Designing a minibinder for a Streptomyces acyl carrier protein

The binder covers a mostly helical patch on an acyl carrier protein from Streptomyces, where exposed leucines lie among acidic side chains and a serine.

Target sequence: MSDPRPTHTPPASSATYTVICTALHETFGIDTAELHPDATFEELDVDSLALLEFALVMGERLGVTGETELRPGMTLAEATALVDTYSPAAHPTSAVTAASST

Starting binder, 82 residues: SPSPAEKARRLLEKYKDSDDSKGLADEAIEVVEDYKRRVRAAGDEGADAMVAWLDALKRAIKKRRGDIKELRRLVRILLRAA

Predicted structure:
Amino acid sequence: MSDPRPTHTPPASSATYTVICTALHETFGIDTAELHPDATFEELDVDSLALLEFALVMGERLGVTGETELRPGMTLAEATALVDTYSPAAHPTSAVTAASST
Amino acid sequence: SPSPAEKARRLLEKYKDSDDSKGLADEAIEVVEDYKRRVRAAGDEGADAMVAWLDALKRAIKKRRGDIKELRRLVRILLRAA
């Protein structure tokens, strides 16, 4: 019965993705209708200088320091995944924590 | 010795009425290199990512050596990071 079917797997963490999209809208005035996971920064007219500033904004909003290099060809989904790599340092679900309650 | 943030602030004051974009670029690169040394010496988590970001900032400064307005913007970004 416990057959896990992965059917609700949107490409990005919705919290981080939401922060990215909000920051793009607030920082650069990008219409939210243009913001979707497959859009690249280049398609949104976000060049490498804008990405340097944007990387700092992301660090401030997500509490990370020294953001990794974002590239104009990167999609918003890829940027979300990259940022998630630095935010959740450890994943707590690998351990059977309830089983080790001895 | 003054912090990278104080150095960046001093550069903005020094060049606020200047047209010497190449001088600003050269001094800003020196501040970036000093900041990189401090980040490496501190050894905190994320140091490599911060060094990579600072290298990207340095490349951006080099590309815009002739544009005093964009260089002031880049130094403000450096100040924000420091």

Nothing here has been tested at the bench, so all structures and effects on binding are a model's predictions.

The starting design, our first lead, meets the target with helices 3 and 4. Its Trp53 and Leu57 lie against target Leu52, while its Arg64, Arg73 and Leu74 gather around target Leu49. Each variant is made from the current lead and compared with it. Residues belong to the binder unless marked as the target's.

1. What do W53V and R80N do? They bring a large predicted loss, and the binder cannot be placed reliably. Trp53 covers target Leu52 and Leu56 and hydrogen-bonds to the former's backbone, while Arg80 pairs with target Glu60. Valine lacks the ring and asparagine the charge, so either could matter.

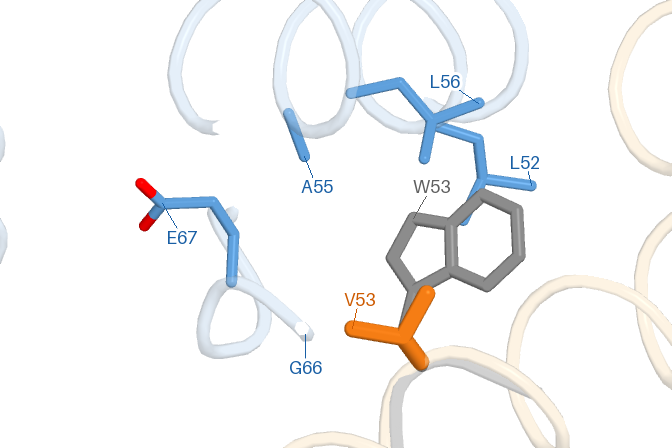
W53V, overlaid on the lead's pose near target Leu52 and Leu56, with the old side chain gray, the new orange and target residues blue. These views use one predicted model apiece and draw its polar contacts as dashes; the text follows the consensus of the predictions, so the two can differ.

2. How do E70W and R80L, both in helix 4, fare? The variant ranks far lower, with no dependable binding position. Leucine cannot keep Arg80's salt bridge, and tryptophan adds bulk where Glu70 only grazes target Leu49.

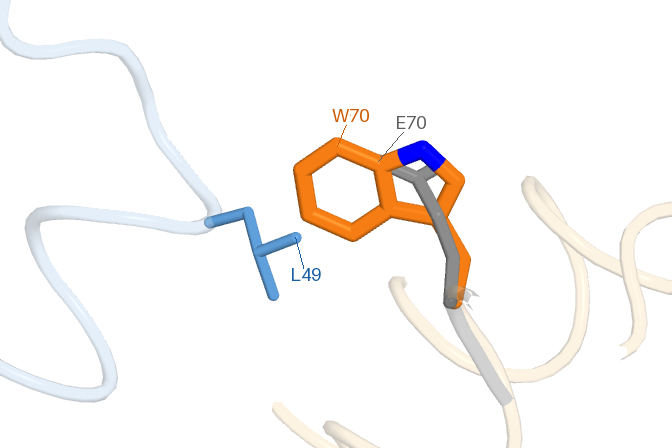
E70W near target Leu49, overlaid on the lead's pose.

3. What follows from R64W with L74A? A predicted gain makes this the current lead. Trp64 loses steady contact, Ala74 still touches target Leu49, and Ala49 now meets target Gly66. The smaller residue at 74 may let the helices settle more comfortably.

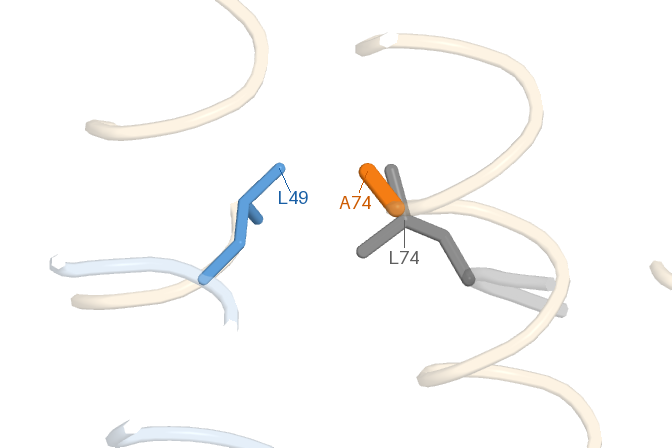
L74A beside target Leu49.

4. What about D26E, D44G and W64R? They are predicted to strengthen binding, and all carry forward. The restored Arg64 forms a salt bridge with target Asp47, hydrogen-bonds to target Ser48 and rests on target Leu49. It is the likeliest contributor, since positions 26 and 44 make no lasting contact.

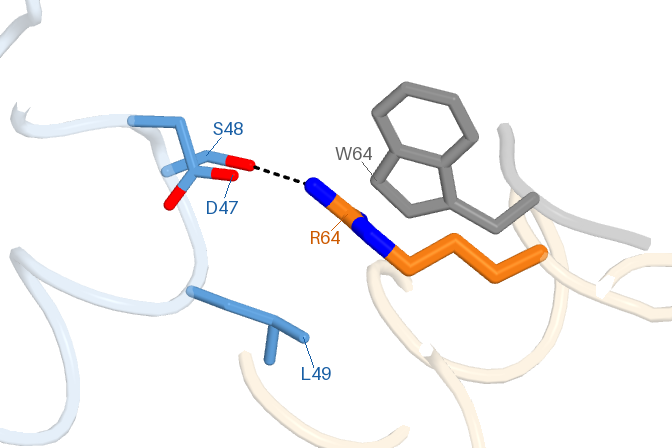
W64R with target Asp47, Ser48 and Leu49.

5. How do two tyrosines, A49Y and A81Y, compare? The variant is expected to be a weaker binder. Tyr49 adds contact with target Thr65 and Tyr81 hydrogen-bonds to target Glu53, but the binder shifts and Arg80 leaves target Leu56. Accommodating the rings may cost more than their contacts repay.

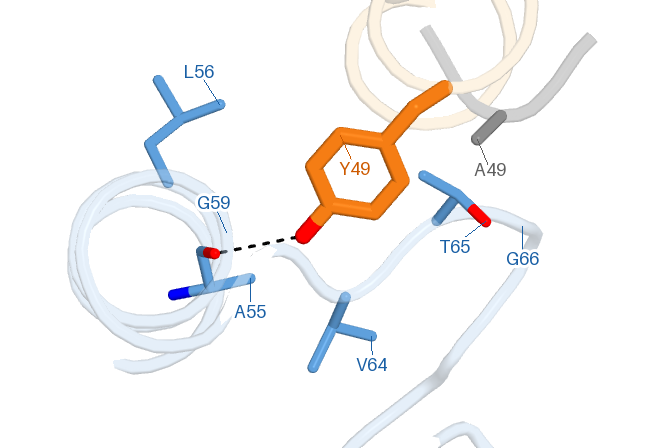
A49Y near target Thr65 and Gly66.

6. What happens with R64M and A74F? The predicted loss is large, and the binder's placement becomes uncertain. Methionine cannot reproduce Arg64's polar contacts, and phenylalanine may crowd target Leu49.

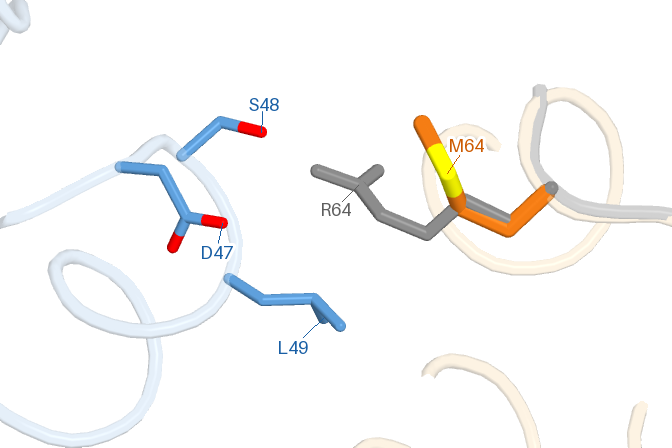
R64M near target Asp47, Ser48 and Leu49, overlaid on the lead's pose.

7. Where do K16E, E45D and R64K place the design? It ranks lower. Lys64 keeps the salt bridge to target Asp47 but loses target Ser48 and Leu49, suggesting that charge alone does not replace arginine's broad head group. Arg73 also switches from target Asp47 to target Glu53, and the two loop mutations may contribute.

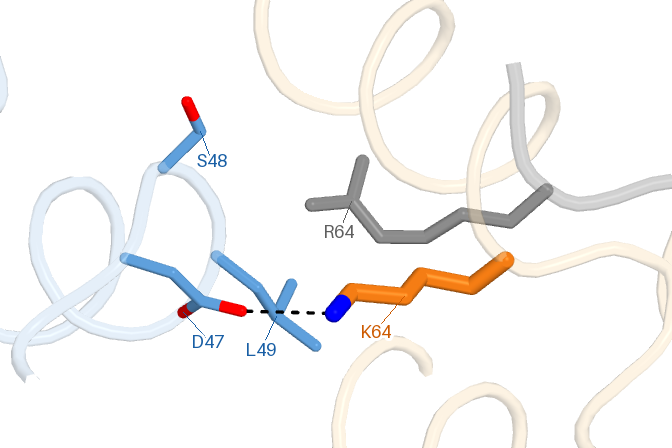
R64K with target Asp47, Ser48 and Leu49.

8. What do A56L and R64Y do in helix 3? They are predicted to destabilize the complex. Leu56 touches target Leu52 as alanine does. Tyr64 stays against target Leu49 but gives up the salt bridge and hydrogen bond, the more probable cause.

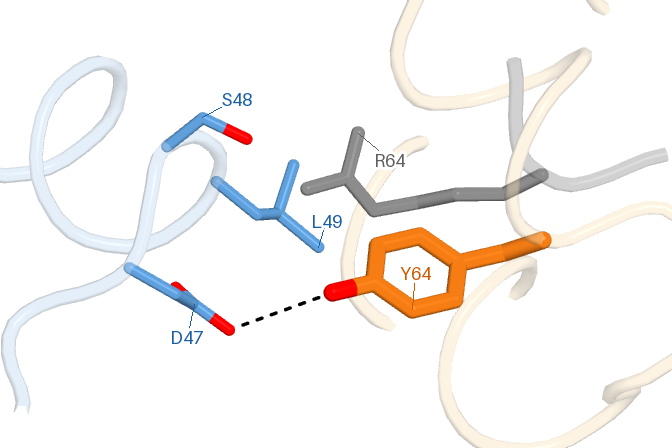
R64Y beside target Asp47, Ser48 and Leu49.

9. And L57K with A60Q? This is expected to be a far weaker binder, and no reliable complex emerges. Replacing Leu57 puts a charge where a nonpolar side chain meets target Leu52, which is probably costly. Glutamine's share cannot be separated.

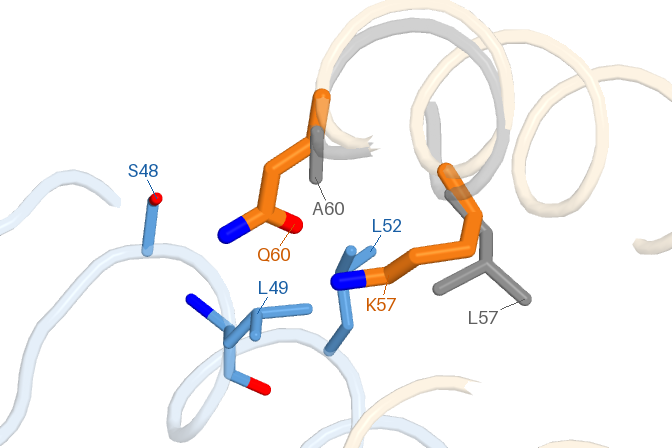
L57K and A60Q near target Ser48, Leu49 and Leu52, overlaid on the lead's pose.

10. What comes of A56E and R80V? Predicted binding is about unchanged, and the current lead stays. Glu56 maintains contact with target Leu52. Val80 only brushes target Leu56 and loses the salt bridge that Arg80 makes to target Glu53 in this lead. That bridge seems dispensable, unless Glu56 compensates.

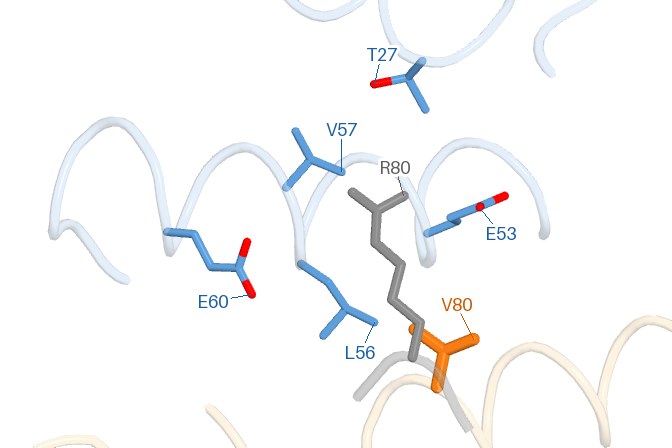
R80V near target Glu53, Leu56 and Glu60.

11. How do V39R, E45G and E70L fare? Together they are predicted to weaken binding. Leu70 removes a negative charge near target Asp47 and leans on target Leu49, so the contacts do not explain the result. The other mutations might disturb the binder's own fold.

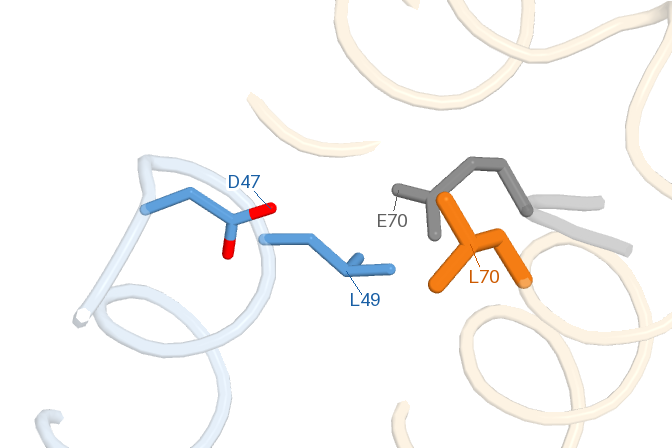
E70L with target Asp47 and Leu49.

12. What if helix 4 takes R73M, I77H and A81I? The variant ranks far lower and has no trustworthy placement. Methionine cannot keep Arg73's salt bridge to target Asp47, histidine brings polarity where Ile77 meets target Leu49 and Glu53, and Ile81 adds bulk by target Leu56. Any of these could contribute.

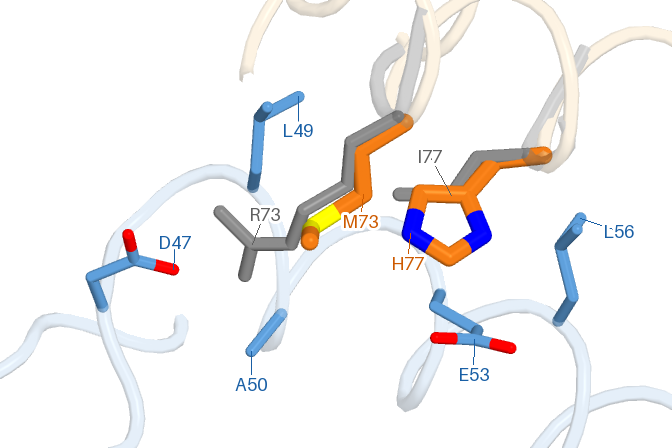
I77H and R73M near target Asp47, Leu49 and Glu53, overlaid on the lead's pose.

13. What is the effect of L57I, A74I and R80H? The result is a predicted loss. The isoleucines preserve contact with target Leu52 and Leu49, but His80 hardly reaches target Glu53, and Arg64 loses its salt bridge. Altered packing may be unsettling nearby polar contacts.

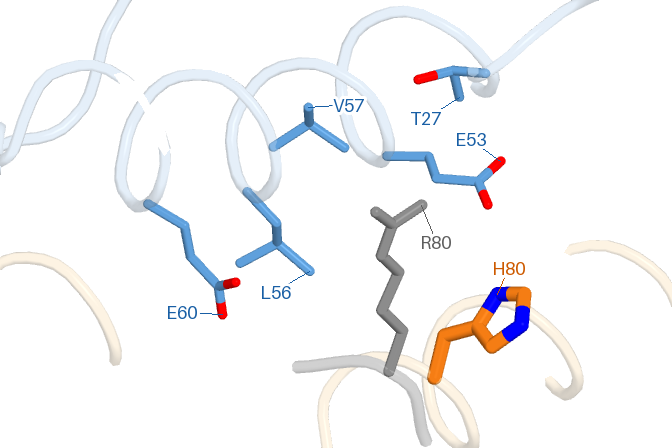
R80H near target Glu53, Leu56 and Glu60.

14. How about D48E and A60E in helix 3? They are predicted to stabilize the complex, and the variant becomes the current lead. Where Ala60 scarcely touches the target, Glu60 lies against target Ser48 and Leu49 and replaces Arg64 as the serine's hydrogen-bond partner. Glu48 makes no steady contact, so the gain probably comes from position 60.

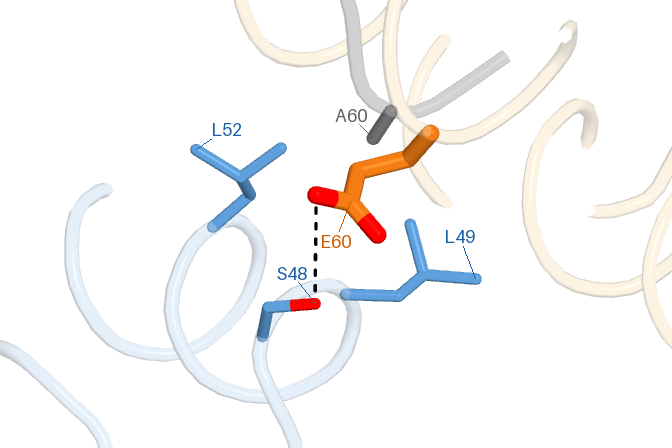
A60E with target Ser48, Leu49 and Leu52.

15. What do R9E, V31I and E60A change? The design ranks lower. Ala60 touches target Leu49 but cannot hydrogen-bond to target Ser48, which returns to Arg64. This supports a role for the binder's Glu60, although the two mutations outside the interface may also count.

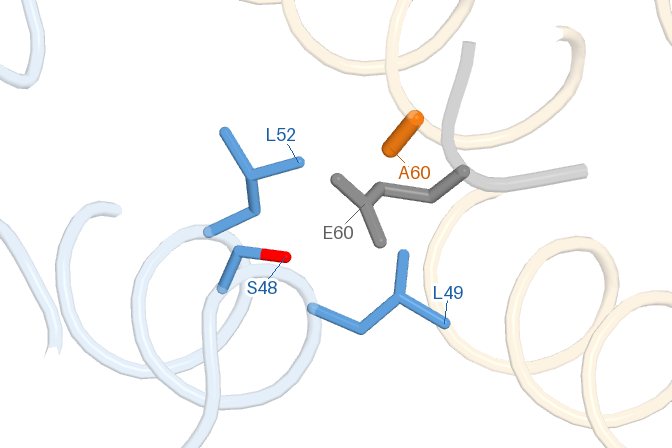
E60A with target Ser48, Leu49 and Leu52.

16. How does A74M with I77L compare? It is expected to be a weaker binder. Met74 still meets target Leu49, but Leu77 loses that contact and keeps only target Glu53. Shape appears to matter even among nonpolar side chains.

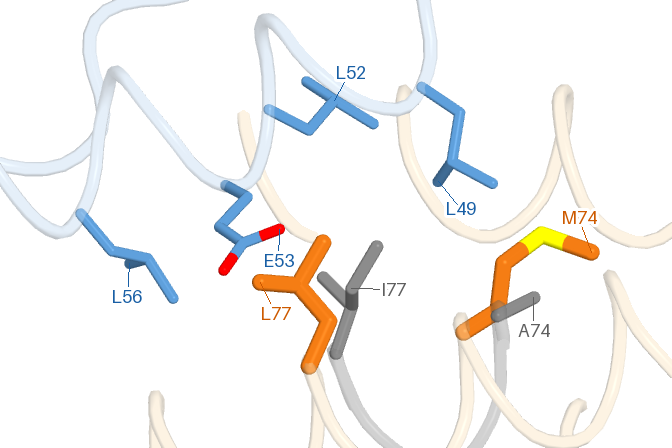
I77L and A74M near target Leu49 and Glu53.

17. What follows from W53Y and I77Y? They are predicted to weaken binding greatly. Tyr53 still covers target Leu52 and Leu56 but lacks the backbone hydrogen bond. Tyr77 adds target Ala50, while Arg80 and Ala81 both leave target Leu56, perhaps because the ring props helix 4 away.

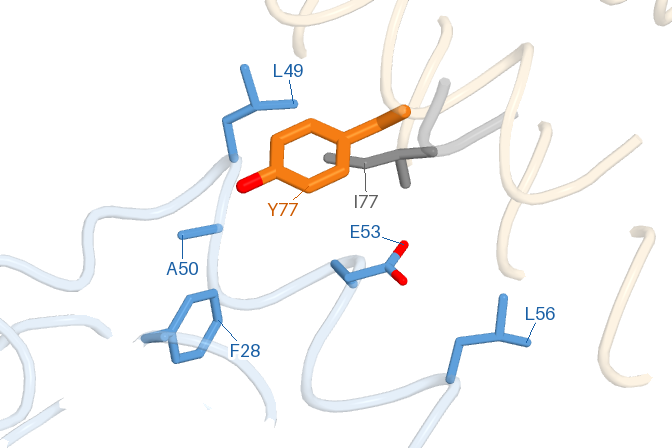
I77Y near target Leu49, Ala50 and Glu53.

18. And L57W, R73H and A74F together? A large predicted loss follows, with no well-defined binding position. Bigger rings may crowd target Leu52 and Leu49, and histidine is unlikely to sustain Arg73's salt bridge.

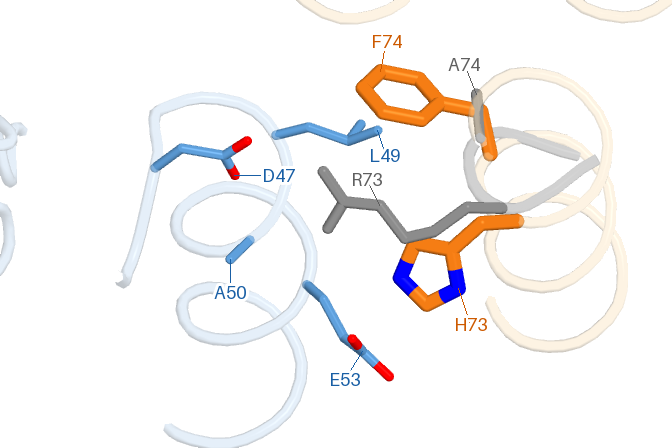
R73H and A74F near target Asp47 and Leu49, overlaid on the lead's pose.

19. What happens with A49Y, E60T and R73W? The variant ranks far lower. Tyr49 spreads along target Thr65 to Glu67, and Trp73 hydrogen-bonds to target Glu53. However, position 73 loses its salt bridge to target Asp47, position 60 its bond to target Ser48, and Arg64 its contact with target Leu49. These losses seem to outweigh the additions.

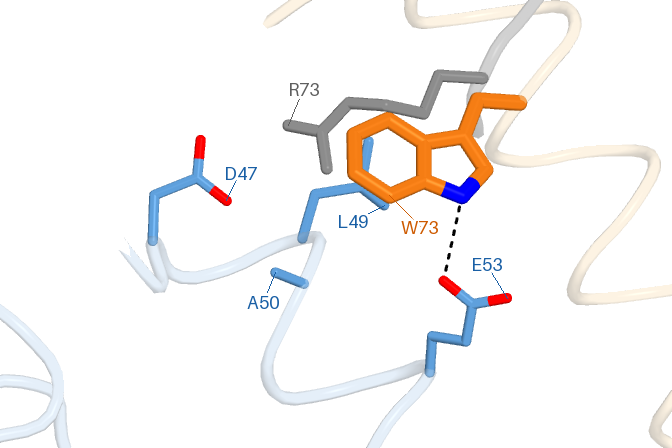
R73W with target Asp47, Leu49, Ala50 and Glu53.

The best design is variant 14, which carries D26E, D44G, D48E, A60E and L74A. It ranks far higher than the start, and its interface is predicted with confidence.

Final sequence: SPSPAEKARRLLEKYKDSDDSKGLAEEAIEVVEDYKRRVRAAGGEGAEAMVAWLDALKREIKKRRGDIKELRRAVRILLRAA

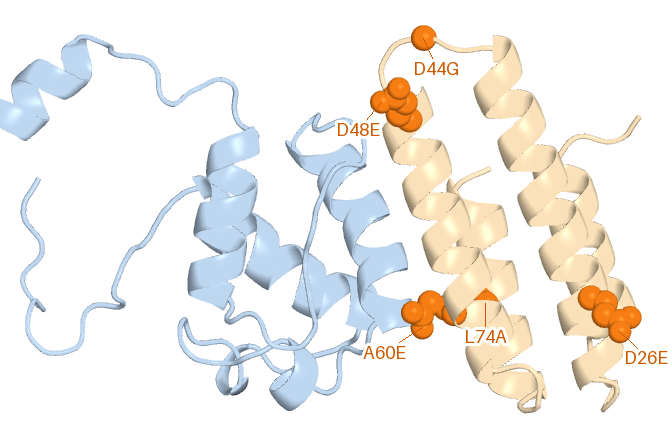
The final complex, with the target pale blue, the binder pale orange and side chains that differ from the start as orange spheres.

The predictions favor a closely fitted nonpolar cover for target Leu49, Leu52 and Leu56. The binder supplies it through Trp53, with its backbone hydrogen bond, Leu57, Ile77 and small alanines at 74 and 81. Beside this cover, they favor arginines at 64 and 73 to pair with target Asp47, and glutamate at 60 to hydrogen-bond with target Ser48. Arg80 pairs with target Glu53 and Glu60 in the best design, though one variant does about as well without it.

The predictions argue against bulky residues at binder positions 49, 74 and 81, a charge at 57, rings at 77, and trading polar contacts for extra packing. Because the mutations come in groups, each of these preferences remains an inference.